Side-chain replacements in an antibody Fv against a Streptococcus cytoplasmic protein

The target was a cytoplasmic protein from Streptococcus, or possibly one domain of it: MEIKDLVLKNDILKDLVYLGQLETLSNFNGEKGQFQVHQVTDRKGMIFHVVTKASADLFEMKSAIELVNPVFFVDERYGASMTPALNVQAEKIVKK

The starting Fv, numbered sequentially along each chain, was: VH: QVQLQESGPGLVKPSQTLSLTCSFSGFSFSTRHMGVGWIRQPSGKGLEWLAYIRMDDVKYYNPSLKSRLTISKDTSKNQVSLKITSVTAADTAVYFCARVAPLVLDYWGQGTLVTVSS VL: DIQMTQSTSSLSASVGDRVTITCRASQRIDAELAWYQQKPGKAVKLLIYYASNLHSGVPSRFSGSGSGTDYTLTISSLQQEDFATYFCQQYYSLPGTFGQGTKLEIK

Predicted starting complex, target first:
């Protein structure tokens, strides 16, 4: 079963906590530009790598956040030299 | 390709300042919430977390040692330094540096032995 | 400070055995726990993060589980290279404290 087969449900993305910005990218999903890779958690053992367009927004570690228009993707893991995590593209991250 | 290597004096006399350097490679300076931490292990004993510095220069110290610890970074050299003042025999240990990413120590150096000899 | 207790300081086991190492936190840590492997003269290796997530390059015979205050590391079929000391660490709050370690020895 590939990650892309997961049913997107808001309940797995509703109680998220920001961990940090991991990397910047100059290309994502065939689009050139500036993107940021963020790590977030549900504090229940799930780790998500969230790709957004680059922003000047700053988030404190372990602060509550929400994802705007999140979409799971099963492409190559982007950016981080860390362990694999679930990949999410979001329009942006907002403070909860 | 993340690599970290510790360097230190090997031998330090009591009451002096111990200076350690961690040289690292394989991760980006633009990732502000990643960083480098220091951990030590006295012979035959457990691991003790000492200090952590983020790439955006936020610093944390073990509260029990905070008055003696100073952590700093030199981003142009890919180095993080730790100083421990007023050392005693209790500071004899193997000292490790490790990448903090963002909270987990995912890559460690080999360690460097420091002996405080009276 | 959050205290991490590994109640077993050493274990003896044979190649092929299933081994379980336990770690208990003095308070709830929301799965913010890692497991590390240490061998003499080698860099410490991250095995498991967030209680159950396997670090890159770690063999699938390693697994982690637990919640709240109680966590376990399991090696499903012990290999010769797995004889080492295993530490847990919480990173729920600073300082990120370690368990005392469990030394896994060949029987």

All structures and outcomes here are computed predictions, and real binding may differ.

Trial 1. Light Y91N replaced a CDR-L3 tyrosine whose backbone formed a hydrogen bond with target Lys62. The variant was inferior by the score, and the starting design remained the running best. It could not be placed reliably on the target. Since the bond came from the backbone, the ring may have helped indirectly by supporting the loop.

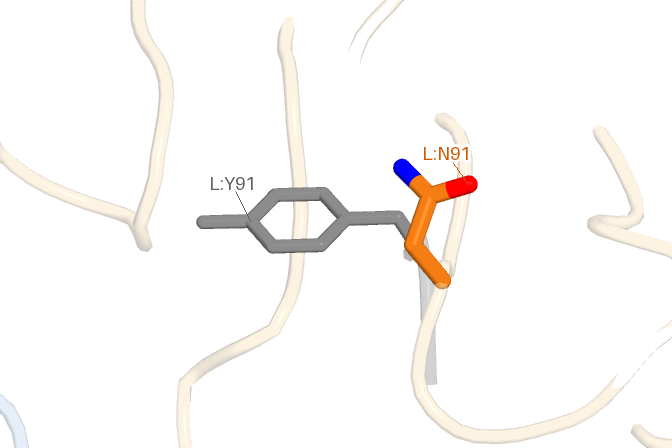
Light Y91N, with the old side chain gray and the new one orange; target residues, blue in close-ups, are too distant to appear here. Here and below, any dashes link polar atoms that lie close in one sampled model; only those that persist from model to model count as bonds in the text.

Trial 2. Heavy H33Y was paired with light A31F. Heavy His33 had lain against target Gly20 and Met61 and hydrogen-bonded to the Gln21 backbone, while light Ala31 only grazed target Lys44 and Gly45. The pair was predicted to be beneficial and was carried forward. Heavy Tyr33 contacted target Tyr18, Gly20, Gln21 and Met61 and bonded to the Phe59 backbone, and light Phe31 covered the target loop at Arg43, Lys44 and Gly45. The larger rings probably buried enough surface to outweigh losses elsewhere, including the bond from light Asn53 to target Gly45, though neither replacement was tested alone.

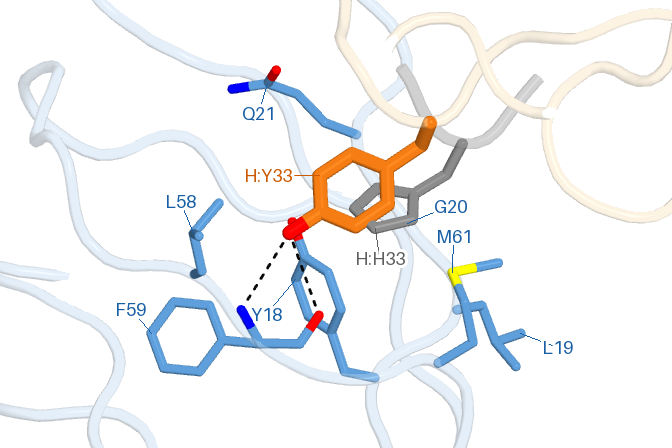
Heavy H33Y with target Tyr18, Gly20, Gln21, Phe59 and Met61.

Trial 3. Heavy P102E changed a CDR-H3 proline resting on target Gly20, and light D30I changed an aspartate lying against target Arg43. The result was far inferior to the running best by the score, and its position on the target was uncertain. Glutamate may have been costly to bury near target Leu19 and Met61, while isoleucine gave up a negative charge beside the arginine.

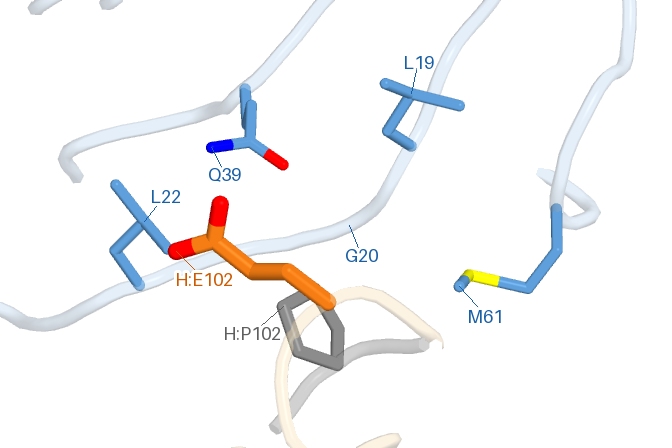
Heavy P102E, laid onto the earlier design's pose, with target Leu19, Gly20, Leu22, Gln39 and Met61.

Trial 4. Heavy T31N and heavy A101D were made together. Thr31 had touched target Gln21 and Glu23 and bonded to the Gln21 backbone, whereas Ala101 had no consistent contact. The combination was predicted to be neutral and was not kept. Heavy Asn31 touched target Gln21 without the hydrogen bond, heavy Asp101 just reached the same residue, and heavy Pro102 gained contact with target Leu19. Small gains and losses may have cancelled.

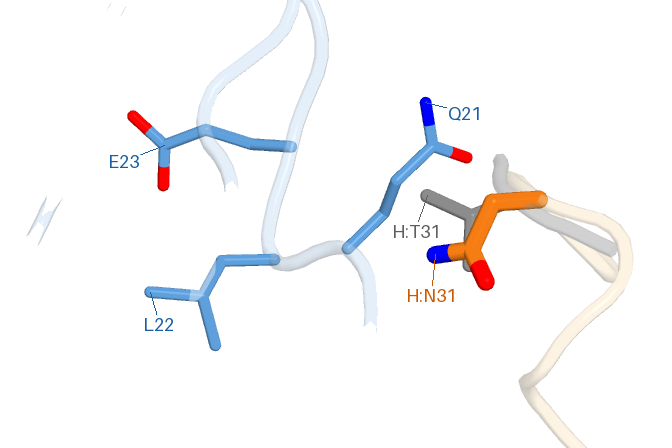
Heavy T31N with target Gln21, Leu22 and Glu23.

Trial 5. Heavy P102R replaced the proline on target Gly20, and light Y49F removed the hydroxyl from a framework tyrosine that brushed target Gln39. This variant was predicted to bind more weakly than the running best. No dependable complex emerged. A long, charged arginine may have suited the largely nonpolar patch poorly, but the lost hydroxyl could also have mattered.

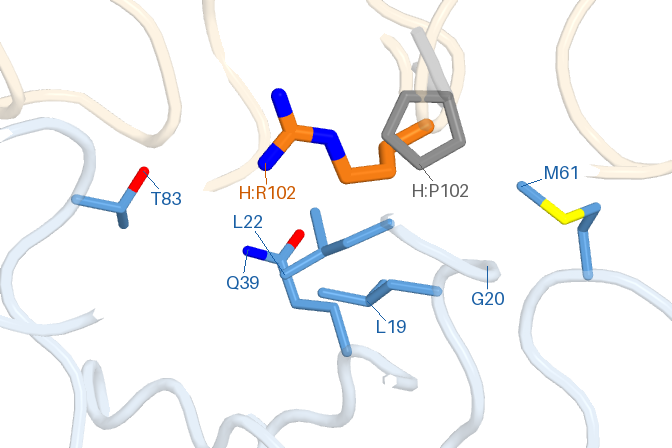
Heavy P102R with target Leu19, Gly20, Leu22, Gln39, Met61 and Thr83.

Trial 6. Heavy T31F, heavy L103W and light L94Y each introduced an aromatic ring. Heavy Thr31 had bonded to the target Gln21 backbone, heavy Leu103 had pressed on target Met61, and light Leu94 had no regular target partner. The set was predicted to be deleterious and was dropped. Its contacts could not be established, though crowding near target Gln21 or Met61 is a plausible cause.

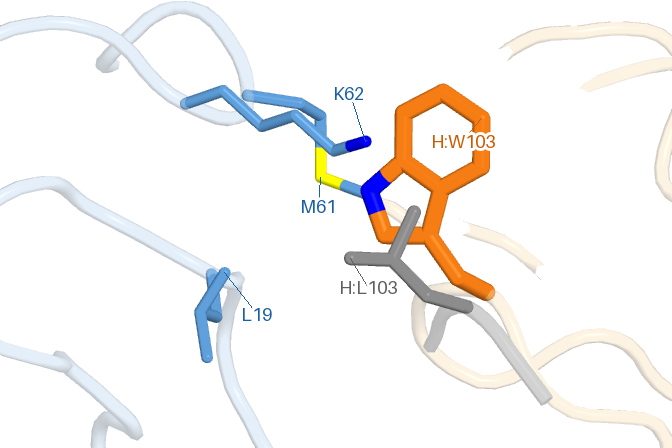
Heavy L103W with target Leu19, Met61 and Lys62.

Trial 7. Heavy P102I alone exchanged the proline on target Gly20 for a branched, nonpolar side chain. By the score it was about level with the running best, which stayed in place. Heavy Ile102 reached target Leu19, Gly20, Leu22 and Gln39, but the backbone bond from light Tyr91 to target Lys62 disappeared. The patch apparently accepted isoleucine, with the wider packing perhaps offset by that loss.

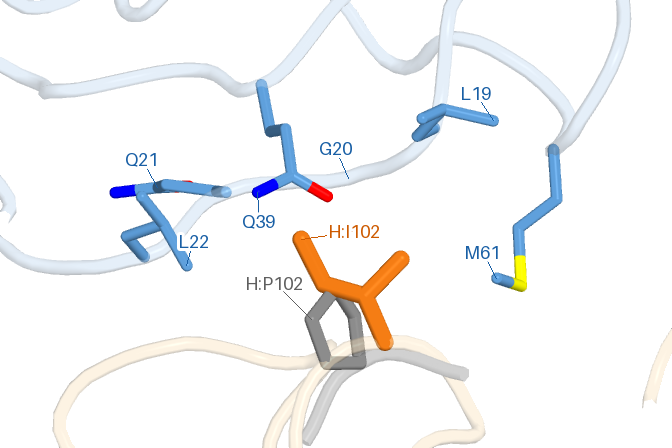
Heavy P102I with target Leu19, Gly20, Leu22 and Gln39.

Trial 8. Heavy Y33W was combined with light D30E and light E32D. Heavy Tyr33 had spanned target Tyr18, Gly20, Gln21 and Met61 and bonded to the Phe59 backbone. Light Asp30 had touched target Arg43, and light Glu32 had formed salt bridges with target Arg43 and Lys62. Together the replacements were predicted to be strongly deleterious, and no trustworthy pose was found. Each preserved chemical class but altered shape: tryptophan is bulkier and lacks the hydroxyl, and the shorter light Asp32 may not have reached its partners.

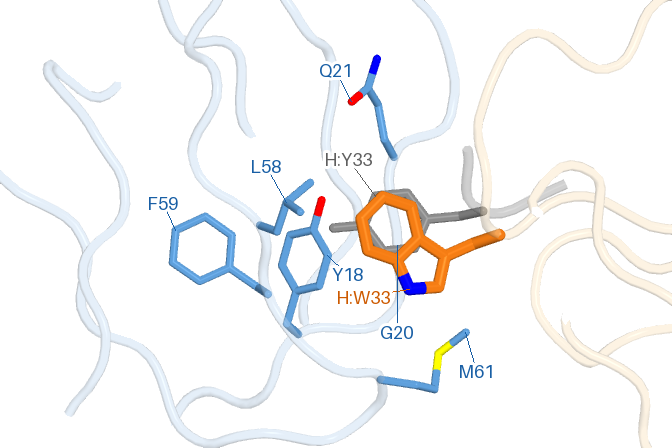
Heavy Y33W with target Tyr18, Gly20, Gln21, Phe59 and Met61.

Trial 9. Heavy A101D and heavy P102I were joined by light S52I. Heavy Ala101 had lacked a stable contact, heavy Pro102 had sat on target Gly20, and light Ser52 had skimmed target Met82, Thr83 and Pro84. Superior by the score, this design became the running best. Heavy Ile102 lay against target Leu19 and Gln39, and heavy Asp101 grazed Gln39. Light Ile52 met target Gly45, light Asn53 regained its bond to that residue's backbone, and heavy Ser30 bonded to the target Leu22 backbone, although some light-chain contacts with target Thr41 and Arg43 were lost. Both heavy replacements had appeared in neutral trials, so the gain may have come from light Ile52 or from the combination.

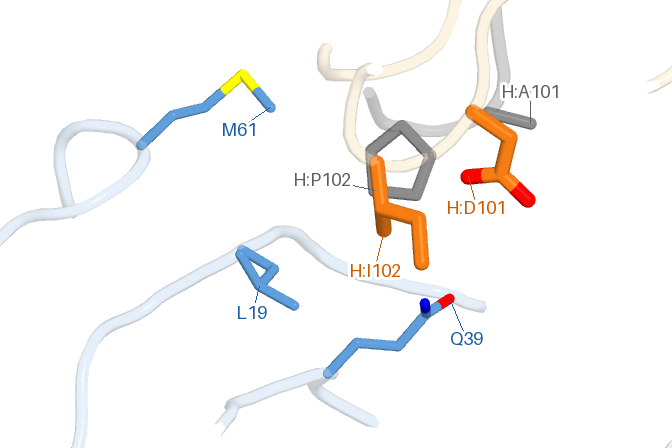
Heavy P102I and A101D, with the old binder laid onto the new pose, beside target Leu19, Gln39 and Met61.

Trial 10. The replacements were heavy V36I, light F31G and light Y91F. Heavy Val36 had made no lasting target contact, light Phe31 had covered target Lys44 and Gly45, and the light Tyr91 backbone had bonded to target Lys62. The variant was predicted to bind much more weakly than the running best. Heavy Ile36 still had no steady partner and light Phe91 kept the bond, but light Gly31 only brushed target Arg43. Removing the ring from that target loop is the likeliest cause, although it was not isolated.

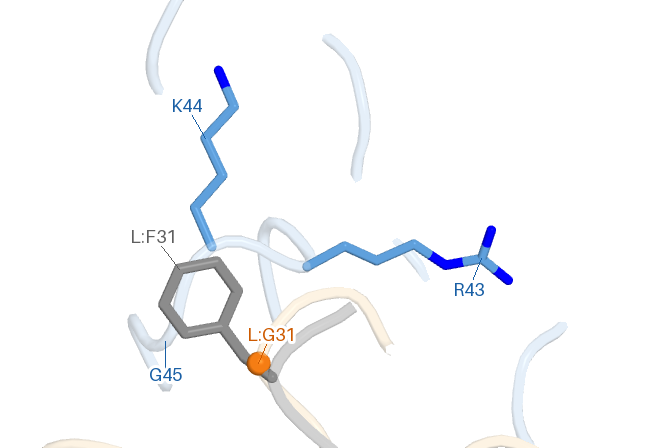
Light F31G with target Arg43, Lys44 and Gly45.

Trial 11. Heavy I102P, light F31A and light I52S restored starting residues. Heavy Ile102 had contacted target Leu19 and Gln39, light Phe31 target Lys44 and Gly45, and light Ile52 target Gly45. By the score, the reversion was far inferior to the running best. It gave no reliable pose, probably because nonpolar packing was withdrawn from both chains at once.

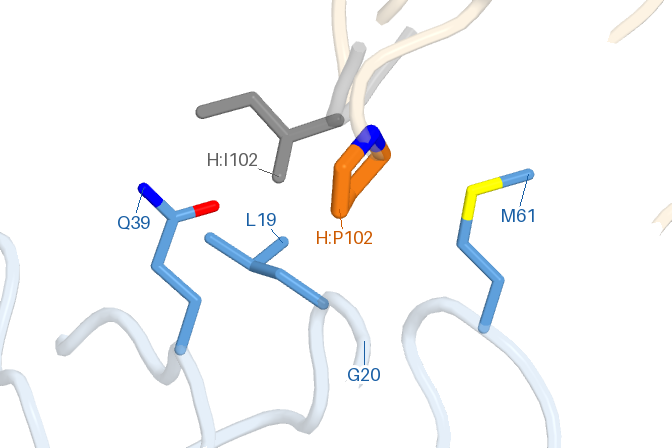
Heavy I102P with target Leu19, Gly20, Gln39 and Met61.

Trial 12. Heavy T31N was made alone, replacing a threonine that touched target Gln21 and Leu22 and bonded to the Gln21 backbone. The design was predicted to bind more tightly and became the running best. Heavy Asn31 kept both the packing and the bond at target Gln21 but no longer lay against Leu22, and heavy Ser30 lost its bond to the target Leu22 backbone. These contacts do not explain the gain. The same replacement had lacked the Gln21 bond in trial 4, which suggests that its effect depended on the surrounding residues.

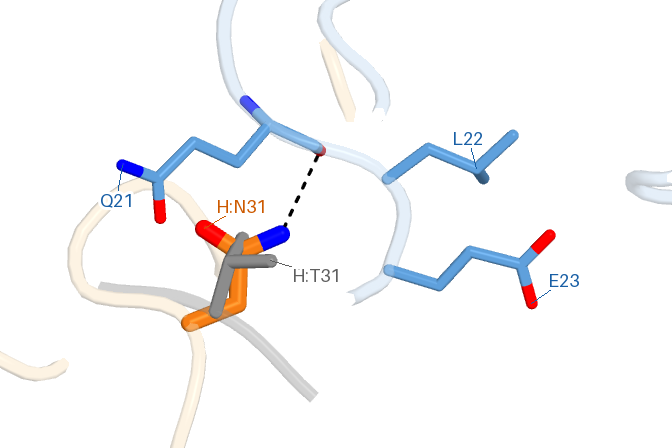
Heavy T31N beside target Gln21, Leu22 and Glu23.

Trial 13. Light H55Q altered a CDR-L2 histidine with no persistent target contact. It was predicted to be neutral and was not carried forward. Light Gln55 only just reached target Thr83, so the position was probably too peripheral for this exchange to matter.

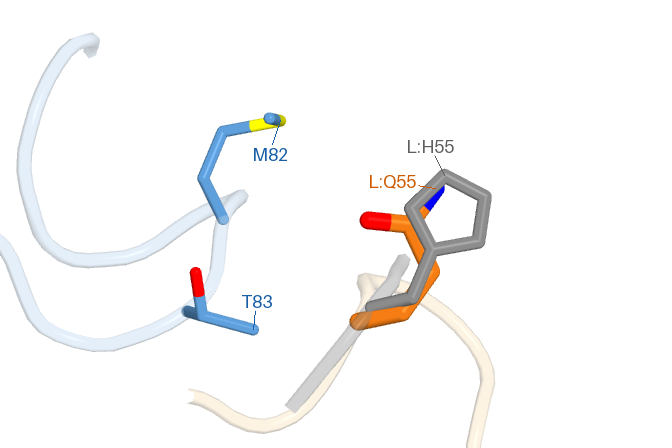
Light H55Q with target Met82 and Thr83.

Trial 14. Heavy N31T and heavy D101A accompanied light F31G. Heavy Asn31 had bonded to the target Gln21 backbone, heavy Asp101 had lightly touched target Gln21 and Gln39, and light Phe31 had rested on target Lys44 and Gly45. Binding was predicted to be much weaker than for the running best, and the new contacts were uncertain. Loss of light Phe31, shared with trials 10 and 11, probably contributed, as may the heavy reversions.

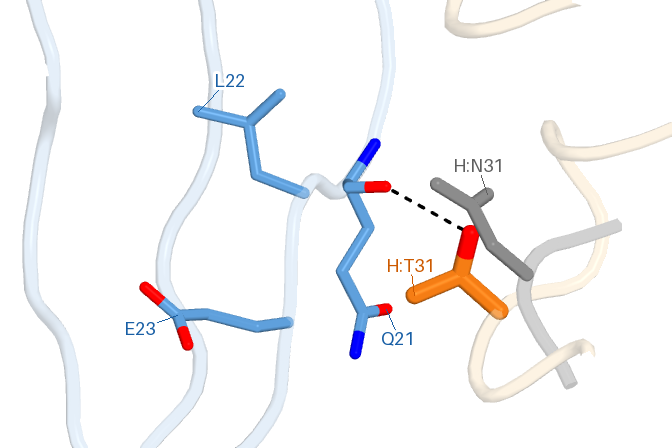
Heavy N31T with target Gln21, Leu22 and Glu23.

Trial 15. Heavy L103Y, light F31R and light L54V were introduced together. Heavy Leu103 had contacted target Met61, light Phe31 had covered target Lys44 and Gly45, and light Leu54 had no consistent contact. The set was predicted to be strongly deleterious and was not kept. It could not be positioned with confidence. Arginine may have been repelled by target Arg43 and Lys44, and tyrosine, like tryptophan earlier, may have been too bulky beside target Met61.

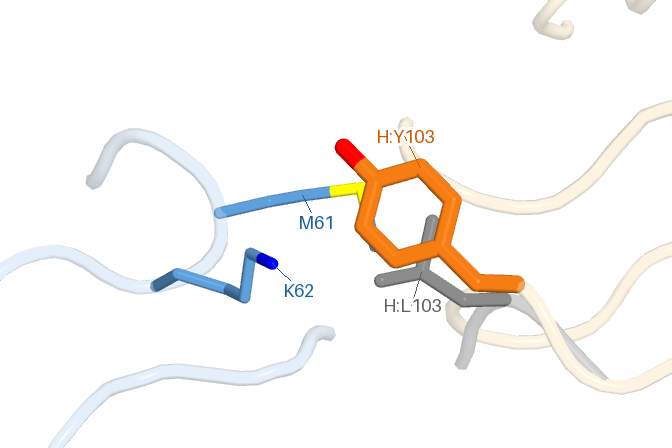
Heavy L103Y, laid onto the earlier design's pose, with target Met61 and Lys62.

The overall best was the design from trial 12, carrying heavy T31N, H33Y, A101D and P102I with light A31F and S52I. It was far superior to the start by the score, and its interface was predicted with moderate confidence.

Its sequence was: VH: QVQLQESGPGLVKPSQTLSLTCSFSGFSFSNRYMGVGWIRQPSGKGLEWLAYIRMDDVKYYNPSLKSRLTISKDTSKNQVSLKITSVTAADTAVYFCARVDILVLDYWGQGTLVTVSS VL: DIQMTQSTSSLSASVGDRVTITCRASQRIDFELAWYQQKPGKAVKLLIYYAINLHSGVPSRFSGSGSGTDYTLTISSLQQEDFATYFCQQYYSLPGTFGQGTKLEIK

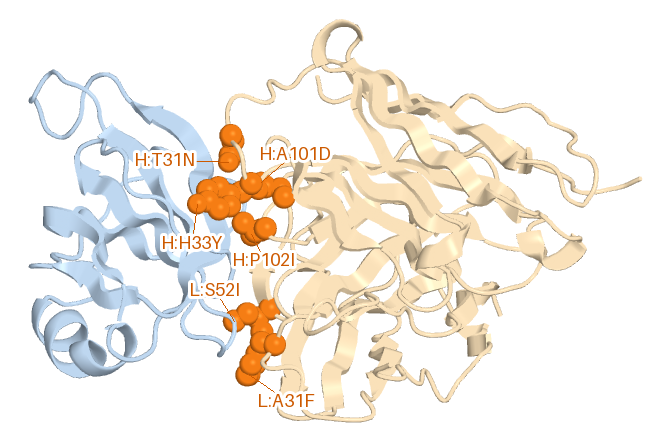
The whole final complex, with the target pale blue, the binder pale orange and side chains that differ from the start as orange spheres.

Against this target, the predictions favored an aromatic ring at light 31, over target Lys44 and Gly45. Every variant that lost this phenylalanine fared far worse, though always with other replacements present. Light Ile52 and Asn53 met the same loop with nonpolar packing and a hydrogen bond to its backbone. Along the target strand from Tyr18 to Gln21, the predictions favored heavy Tyr33, which also bonded to the target Phe59 backbone, and a small polar residue at heavy 31, preferably asparagine in the final setting. Nonpolar contact came from heavy Ile102 and light Tyr50 on target Leu19, and from heavy Leu103 on target Met61. Light Glu32 and the light Tyr92 backbone held target Lys62, while heavy Arg32 and Arg54, never varied, lay against target Leu58 and Met61 respectively.

The predictions disfavored asparagine at light 91. On the less direct evidence of combined replacements, they also disfavored a charge at heavy 102, large aromatics at heavy 103, a tiny or positive residue at light 31, tryptophan at heavy 33 and a shorter acid at light 32.